# Swaps in a minibinder against a Microbulbifer methyltransferase

The target is methylated-DNA--[protein]-cysteine S-methyltransferase from Microbulbifer.

Target sequence: MLFYQEFDTPVGQVIVAADQSSLAALCFASAIDQNRIEPSWQQHGTPLLLRCHEQLQQYFRRERREIDLPCRHVGTEFQKMVWRKLRDIPFGQTWTYGQLAHSLGRPESVRAVGQAIRANPLPIILPCHRVIGSDNSIKGHPGGAAVKESLLNFEAFGFG

Starting binder sequence: SDEDEFTEEELKELAKFFEKQKKKIEKALKKAGMELYFMGMRKLPNGRVQIIVIYQDKNGKFKLIQKNFKKLKEAKEFLKKLLKEFENQ

Here is the predicted structure of the unmutated complex.
């Protein structure tokens, strides 16, 4: 059973879903094709969802560098490898898709890394926006290019 | 190479002005029942300056302003105009 809530953020309205113990999804209201509320989700402000909202506010106030809450991941083993590795990219820094593939011991898998980035169930929380093309291209983000660019611009000011 | 890039002196001048305006803007927003979440400026790789402002209005709605500037005068005028808009809330 997943519960969900909608939150307003500087990068648009988001829908966050969780079970009692872990976050499951963050969806952007602006990204219709990739962000669907499942019929089985119940709208309810659980303690975990309220903590998520609070940490998102702290993130945009630059009071925290990351969302530190339990997450569950549903996907292929490769997708989960990519999603777990995203947390190694610090606030205000970026890696290329090639750098991420190399860090996983899979330097030949750049395209597959990009596909996993697009399938990230918890953008912002798992910071896929910090992965960019070697030519600075901004694509393959669950919230679309505008959201990714806004997050990158926001983070580029550093922490402090 | 051309006048589309800020000089170091211009960046220093803008940074001083920015910090003065930021303090006034934060006070004006707070007086109007709003909250400044973030306001920063940075030099871009192309030599221009980006200013970002994030605030929450009286209704709890977030506003995000992102602007890039080629010239010191334009950046200063933007900050002056923004302060006047918030002071009129």
């Amino acid at each position: 059973m997943l519960f969900y809530q909608e939150f307003d953020t500087p990068v648009g309205q988001v829908i966050v879903a969780a079970d009692q113990s872990s976050l499951a999804a963050l969806c952007f209201a602006s990204a219709i094709d990739q962000n669907r509320i499942e019929p089985s989700w119940q709208q309810h402000g659980t303690p975990l969802l309220l903590r998520c909202h609070e940490q998102l506010q702290q993130y945009f106030r630059r009071e925290r560098r990351e969302i530190d809450l339990p997450c569950r991941h549903v996907g292929t083993e490769f997708q989960k490898m990519v999603w777990r590795k995203l947390r190694d990219i610090p606030f205000g820094q970026t890696w290329t898709y090639g750098q991420l593939a190399h860090s996983l011991g899979r330097p030949e898998s750049v395209r597959a890394v990009g596909q996993a980035i697009r399938a990230n169930p918890l953008p912002i929380i798992l910071p896929c926006h910090r992965v960019i093309g070697s030519d600075n291209s901004i694509k393959g983000h669950p919230g679309g290019a505008a959201v990714k660019e806004s997050l990158l611009n926001f983070e580029a000011f550093g922490f402090g | 190479s051309d006048e589309d890039e800020f000089t170091e002196e211009e960046l220093k001048e803008l940074a001083k002005f920015f910090e003065k305006q930021k303090k006034k803007i934060e006070k004006a927003l707070k007086k109007a029942g709003m909250e400044l979440y973030f306001m920063g400026m940075r030099k871009l790789p192309n030599g221009r300056v980006q200013i970002i402002v994030i605030y929450q209005d009286k209704n709890g709605k977030f506003k995000l302003i992102q602007k890039n500037f080629k010239k010191l005068k334009e950046a200063k005028e933007f900050l002056k105009k923004l302060l006047k808009e918030f002071e009129n809330q």

Every structure here, and every gain, loss or tie, is computed rather than measured.

## Variant 1

What does Q50D/Q66R do to the starting binder?

Result: The pair is predicted to be very harmful. Binder Q66 hydrogen-bonds to S150 and N153 on a target helix, whereas R66 only rests against N153. D50 lies against target F157 instead of N153, and binder I52 also loses N153. Lost hydrogen bonds and a charge beside an aromatic ring are both plausible costs. The starting design remains the parent sequence.

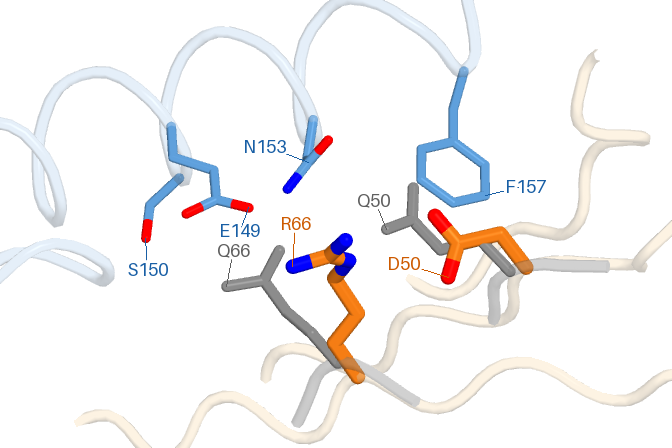
Q50D/Q66R near target E149, S150, N153 and F157, with old side chains gray, new ones orange and target residues blue. Here and below, any dashes link polar atoms that lie close in one sampled model; the discussion ignores those that don't recur across predictions.

## Variant 2

How does the binder fare with M41P/F62L?

Result: These swaps are predicted to be severely harmful, and no reliable complex emerges. In the parent sequence, F62 on the third strand covers target D8, T9 and P10 and makes a backbone hydrogen bond to D8. Leucine may fill that space poorly. M41 only grazes target F157, but proline lacks a backbone NH and could distort the first strand. Either swap might be responsible.

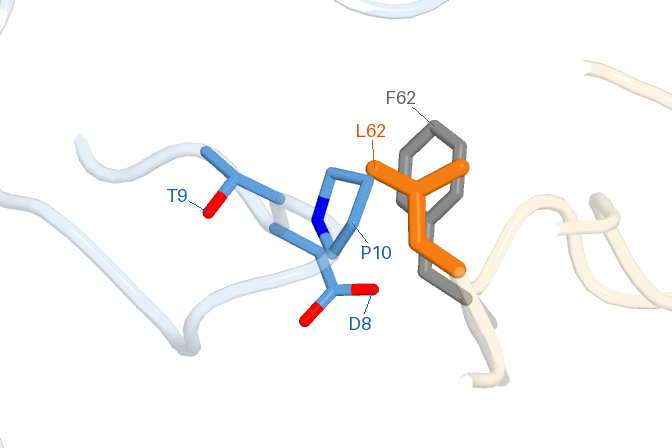
F62L, laid onto the parent sequence's pose, beside target D8, T9 and P10.

## Variant 3

What follows from Y37F/I52M?

Result: The combination is predicted to be helpful. Binder F37 keeps the tyrosine's packing against target Q57, F60 and R61, giving up its hydrogen bond to R61. On the second strand, M52 adds target F154 to the N153 and F157 that isoleucine touches.

Nearby, binder L64 gains target P10, binder Q50 shifts from N153 to F157, and binder Q66 trades its S150 hydrogen bond for packing on N153. Flexible methionine may fit the aromatic patch better, although neither swap is tested alone. Both enter the parent sequence.

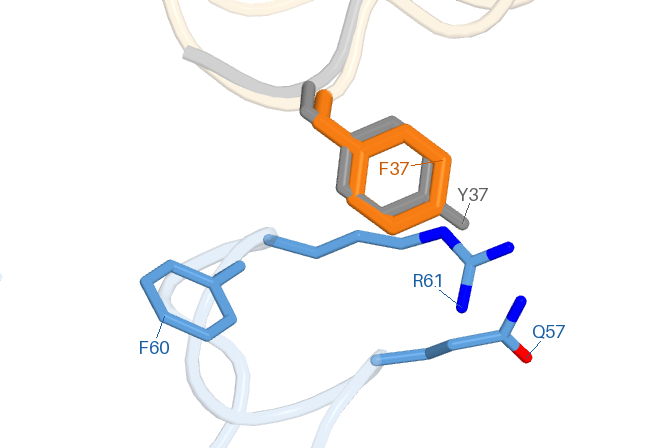
Y37F beside target Q57, F60 and R61.

## Variant 4

Does F38M/G60S change the picture?

Result: This variant is predicted to be harmless, with no clear gain. Binder M38 meets target R62, F154 and F157 just as phenylalanine does, suggesting that another large nonpolar side chain can serve. S60, like glycine, only brushes target D8. Binder K22 comes near the similarly charged target R62, without an evident net cost. The parent sequence stays unchanged.

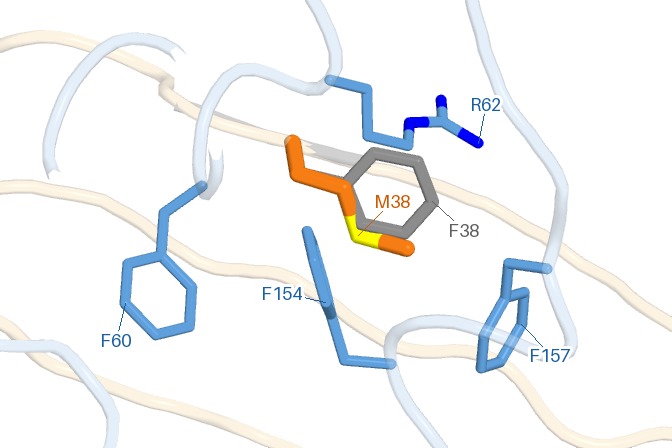
F38M among target F60, R62, F154 and F157.

## Variant 5

What is the effect of F86I, in the binder's second helix?

Result: On its own, this swap is predicted to be helpful. Neither side chain touches the target consistently, so the contacts do not explain the gain. An effect on the binder's own fold is possible. I86 is carried forward.

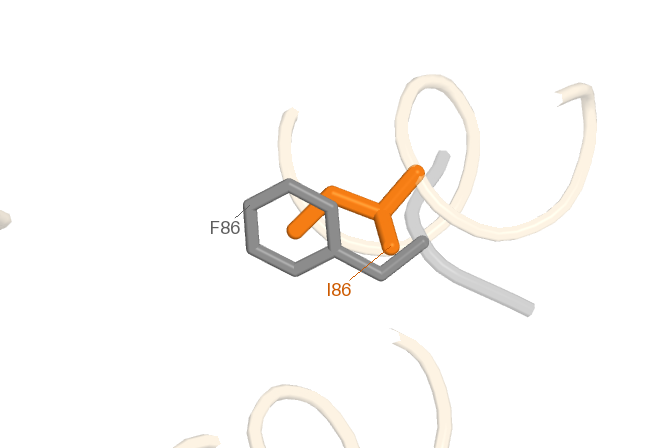
F86I, with no target residue close enough to be drawn.

## Variant 6

What happens with F37I/I54L/F62D?

Result: Together, the swaps are predicted to be strongly harmful. Binder I37 retains target R61 but loses Q57 and F60, while L54 retains P10 but loses F154. D62 keeps P10 and forms a salt bridge with target R61, but loses T9 and D8, including the backbone hydrogen bond.

Elsewhere, binder F38 loses target F154 and binder M52 loses N153. Binder Q50 regains N153, and binder Q66 moves its hydrogen bonding from N153 to S150. The new polar contacts apparently cannot make up for so much lost packing.

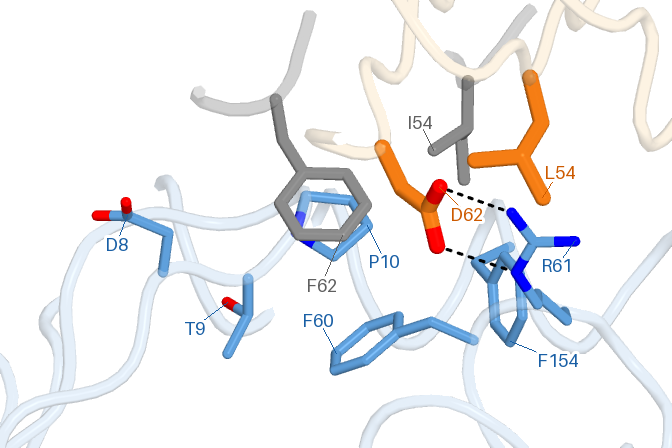
F62D and I54L near target D8, T9, P10, F60, R61 and F154.

## Variant 7

How does M41L/Q50F/Q66E compare with the parent sequence?

Result: The prediction is that this set is helpful. Binder F50 lies against both target N153 and F157, where glutamine reaches only F157. E66 keeps the hydrogen bond to N153, adds one to S150, and packs against S150 instead of N153. L41 remains at the fringe of F157, and binder R42 loses its hydrogen bond to N153.

An aromatic partner for F157 and a carboxylate accepting hydrogen bonds both make chemical sense, but their shares of the gain are unknown. All three swaps join the parent sequence.

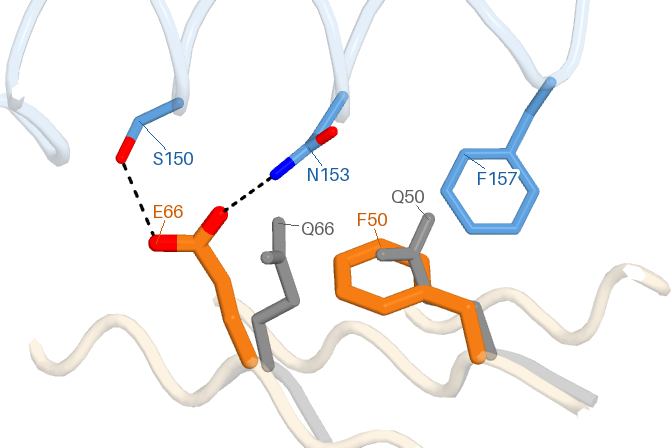
Q66E and Q50F beside target S150, N153 and F157.

## Variant 8

What comes of F37W/F50Q?

Result: This pairing is predicted to be harmful. Binder W37 still touches target Q57, F60 and R61, and Q50 still touches N153 and F157. Binder R42 recovers its hydrogen bond to N153, while binder F62 loses its backbone bond to target D8. The larger ring may nudge the sheet, or glutamine may cover F157 less well; the contacts do not settle which.

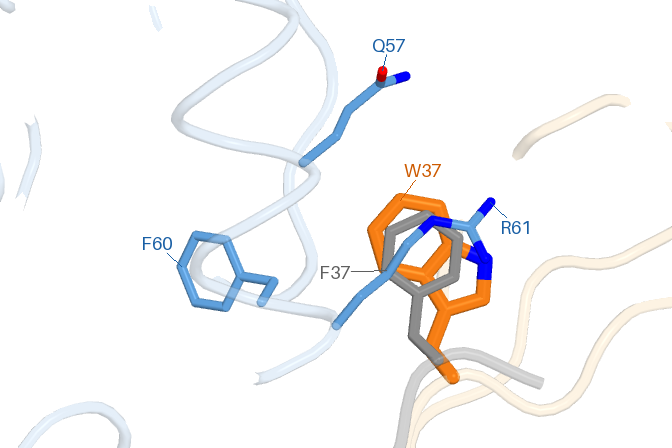
F37W beside target Q57, F60 and R61.

## Variant 9

How does the first strand respond to E35L/F38D/L41D?

Result: The change is predicted to be very harmful. Binder E35 forms a salt bridge with target R61, whereas L35 has no lasting contact. D38 keeps target R62 and F154 and adds a salt bridge to R62, but loses F157. D41 stays marginal to F157. Placing carboxylates near the target's aromatic rings probably carries a cost in shedding water, on top of the lost bridge to R61.

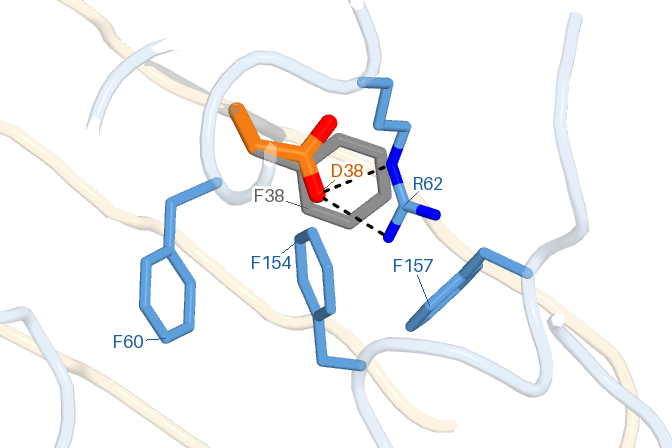
F38D among target F60, R62, F154 and F157.

## Variant 10

What does R42W do alone?

Result: The single swap is predicted to be severely harmful, leaving the binder without a dependable placement. Binder R42 rests against target A156 and F157. Arginine can lay its slender chain on a nonpolar surface while keeping its charge in water, an arrangement that rigid, bulky tryptophan may be unable to match.

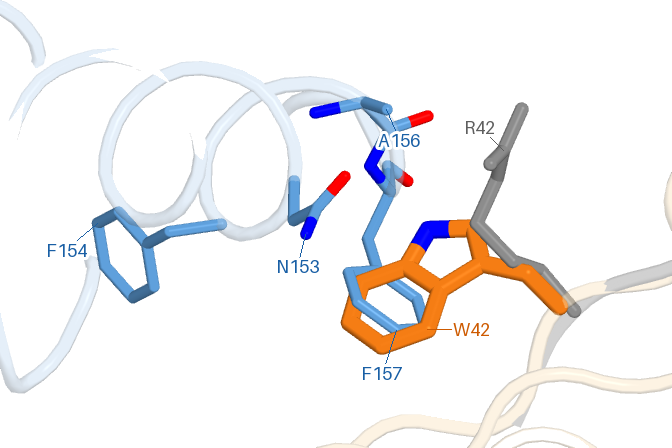
R42W, laid onto the parent sequence's pose, near target N153, F154, A156 and F157.

## Variant 11

Where does F37L leave the design?

Result: Leucine here is predicted to be harmful. Binder L37 touches only target R61, losing Q57 and F60, as isoleucine does in variant 6. Because this swap stands alone, it suggests that the reach and flat face of the ring matter, beyond simply being nonpolar.

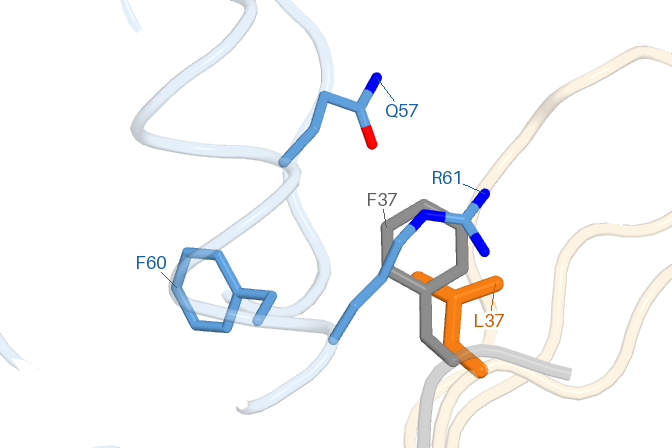
F37L beside target Q57, F60 and R61.

## Variant 12

What is the outcome of R42D/K61R/F62Y?

Result: These swaps are predicted to be highly harmful, and the complex cannot be modelled with confidence. In the parent sequence, K61 rests on target D8 and hydrogen-bonds to target Q13, next to F62. Arginine and tyrosine are conservative replacements, but both need more room. D42 shortens the side chain that meets target A156 and F157 and reverses its charge. No single swap can be blamed.

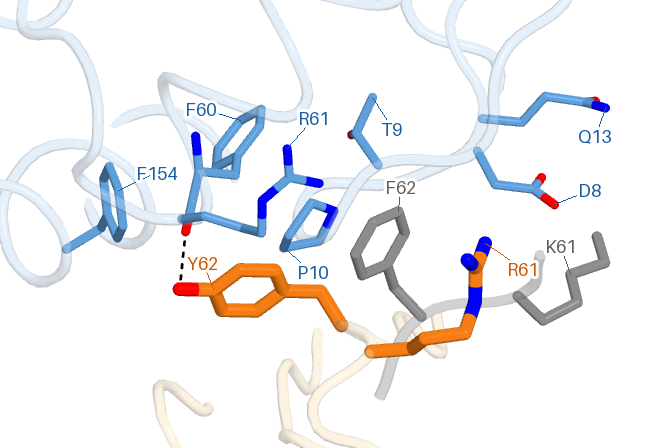
F62Y and K61R near target D8, T9, P10, Q13, F60, R61 and F154.

## Variant 13

How does R42H/F62I/L64F fare?

Result: The set is predicted to be very harmful, with no trustworthy bound arrangement. Binder F62 and L64 both meet target P10 in the parent sequence, so removing one ring and adding another may spoil their fit around it. Histidine also lacks arginine's reach toward target A156 and F157. Without a reliable structure, these explanations remain tentative.

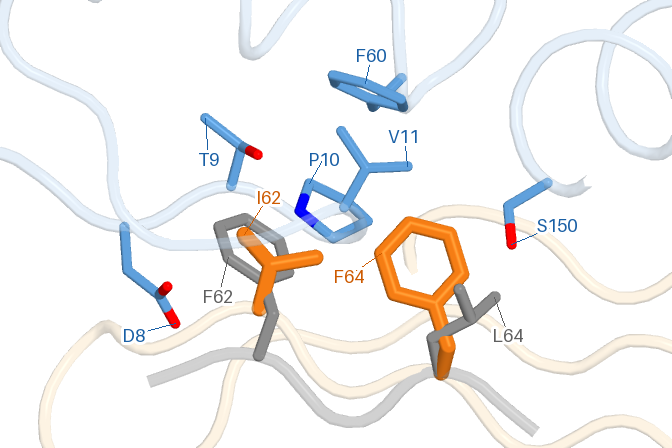
F62I and L64F, laid onto the parent sequence's pose, near target D8, T9, P10, V11, F60 and S150.

## Variant 14

What does L64V/E66R do to the third strand?

Result: A large harmful effect is predicted. Binder V64 still touches target P10. R66 keeps a hydrogen bond to target S150 but loses the packing there and the bond to N153. Binder M52 also loses N153, and binder F62 loses its backbone bond to target D8. As in variant 1, arginine at 66 accompanies a weaker hold on N153, though it is never tested alone.

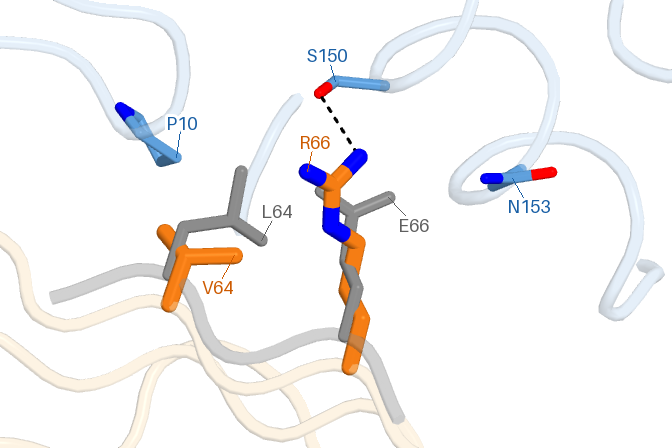
E66R and L64V near target P10, S150 and N153.

## Variant 15

What results from I54W/F62N?

Result: The two swaps are predicted to be strongly harmful. Binder W54 keeps target P10 and F154 and extends to F60 and R61. N62 keeps T9, P10 and the backbone bond to D8, replacing packing on D8 with another hydrogen bond. However, binder E35 loses its salt bridge to R61, and binder F37 loses Q57 and F60. Tryptophan may gain its contacts by crowding out these neighbours, while asparagine offers less nonpolar surface.

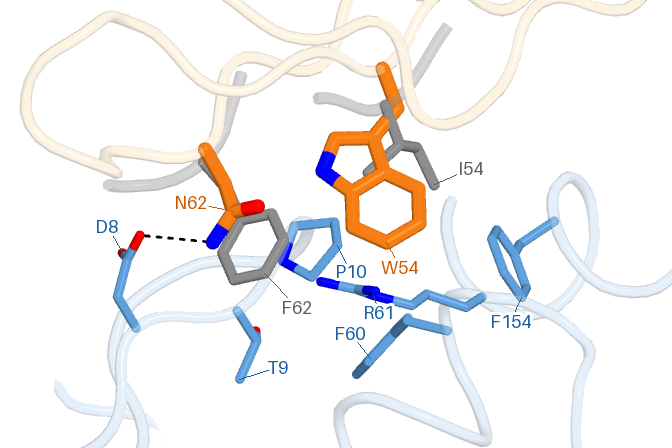
F62N and I54W near target D8, T9, P10, F60, R61 and F154.

## The resulting design

Variant 7 is the best overall, carrying Y37F/M41L/Q50F/I52M/Q66E/F86I. It is predicted to be far better than the start, and its interface is modelled confidently.

Final binder sequence: SDEDEFTEEELKELAKFFEKQKKKIEKALKKAGMELFFMGLRKLPNGRVFIMVIYQDKNGKFKLIEKNFKKLKEAKEFLKKLLKEIENQ

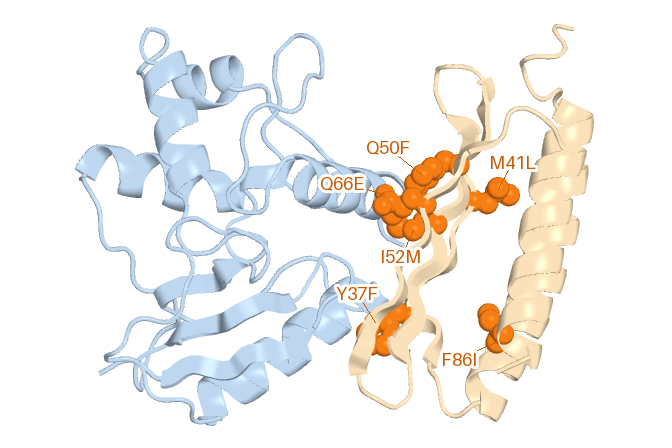
The whole final complex, with the target pale blue, the binder pale orange and side chains that differ from the start as orange spheres.

## What this target wants from a binder

The predictions favor a largely nonpolar sheet face with polar partners at its edges. Binder F37 spans target Q57, F60 and R61, where phenylalanine does better than leucine. Target F154 and F157 suit nonpolar side chains: F or M at binder position 38, with F50, M52 and I54. Binder F62 and L64 cover the target's P10 loop, and F62 makes a backbone bond to D8.

Around this core, the favored design pairs binder E35 with target R61, binder K61 with target D8 and Q13, and binder E66 with target S150 and N153. Binder R42 lies along target A156 and F157. Away from the interface, the models prefer isoleucine to phenylalanine at binder position 86.

On the binder, the predictions argue most directly against W42 and L37. Evidence from combined swaps also counts against replacing F62, against R66, W54 and P41, and against aspartate at 38 or 50. New salt bridges or extra contacts do not appear to pay when existing packing is lost.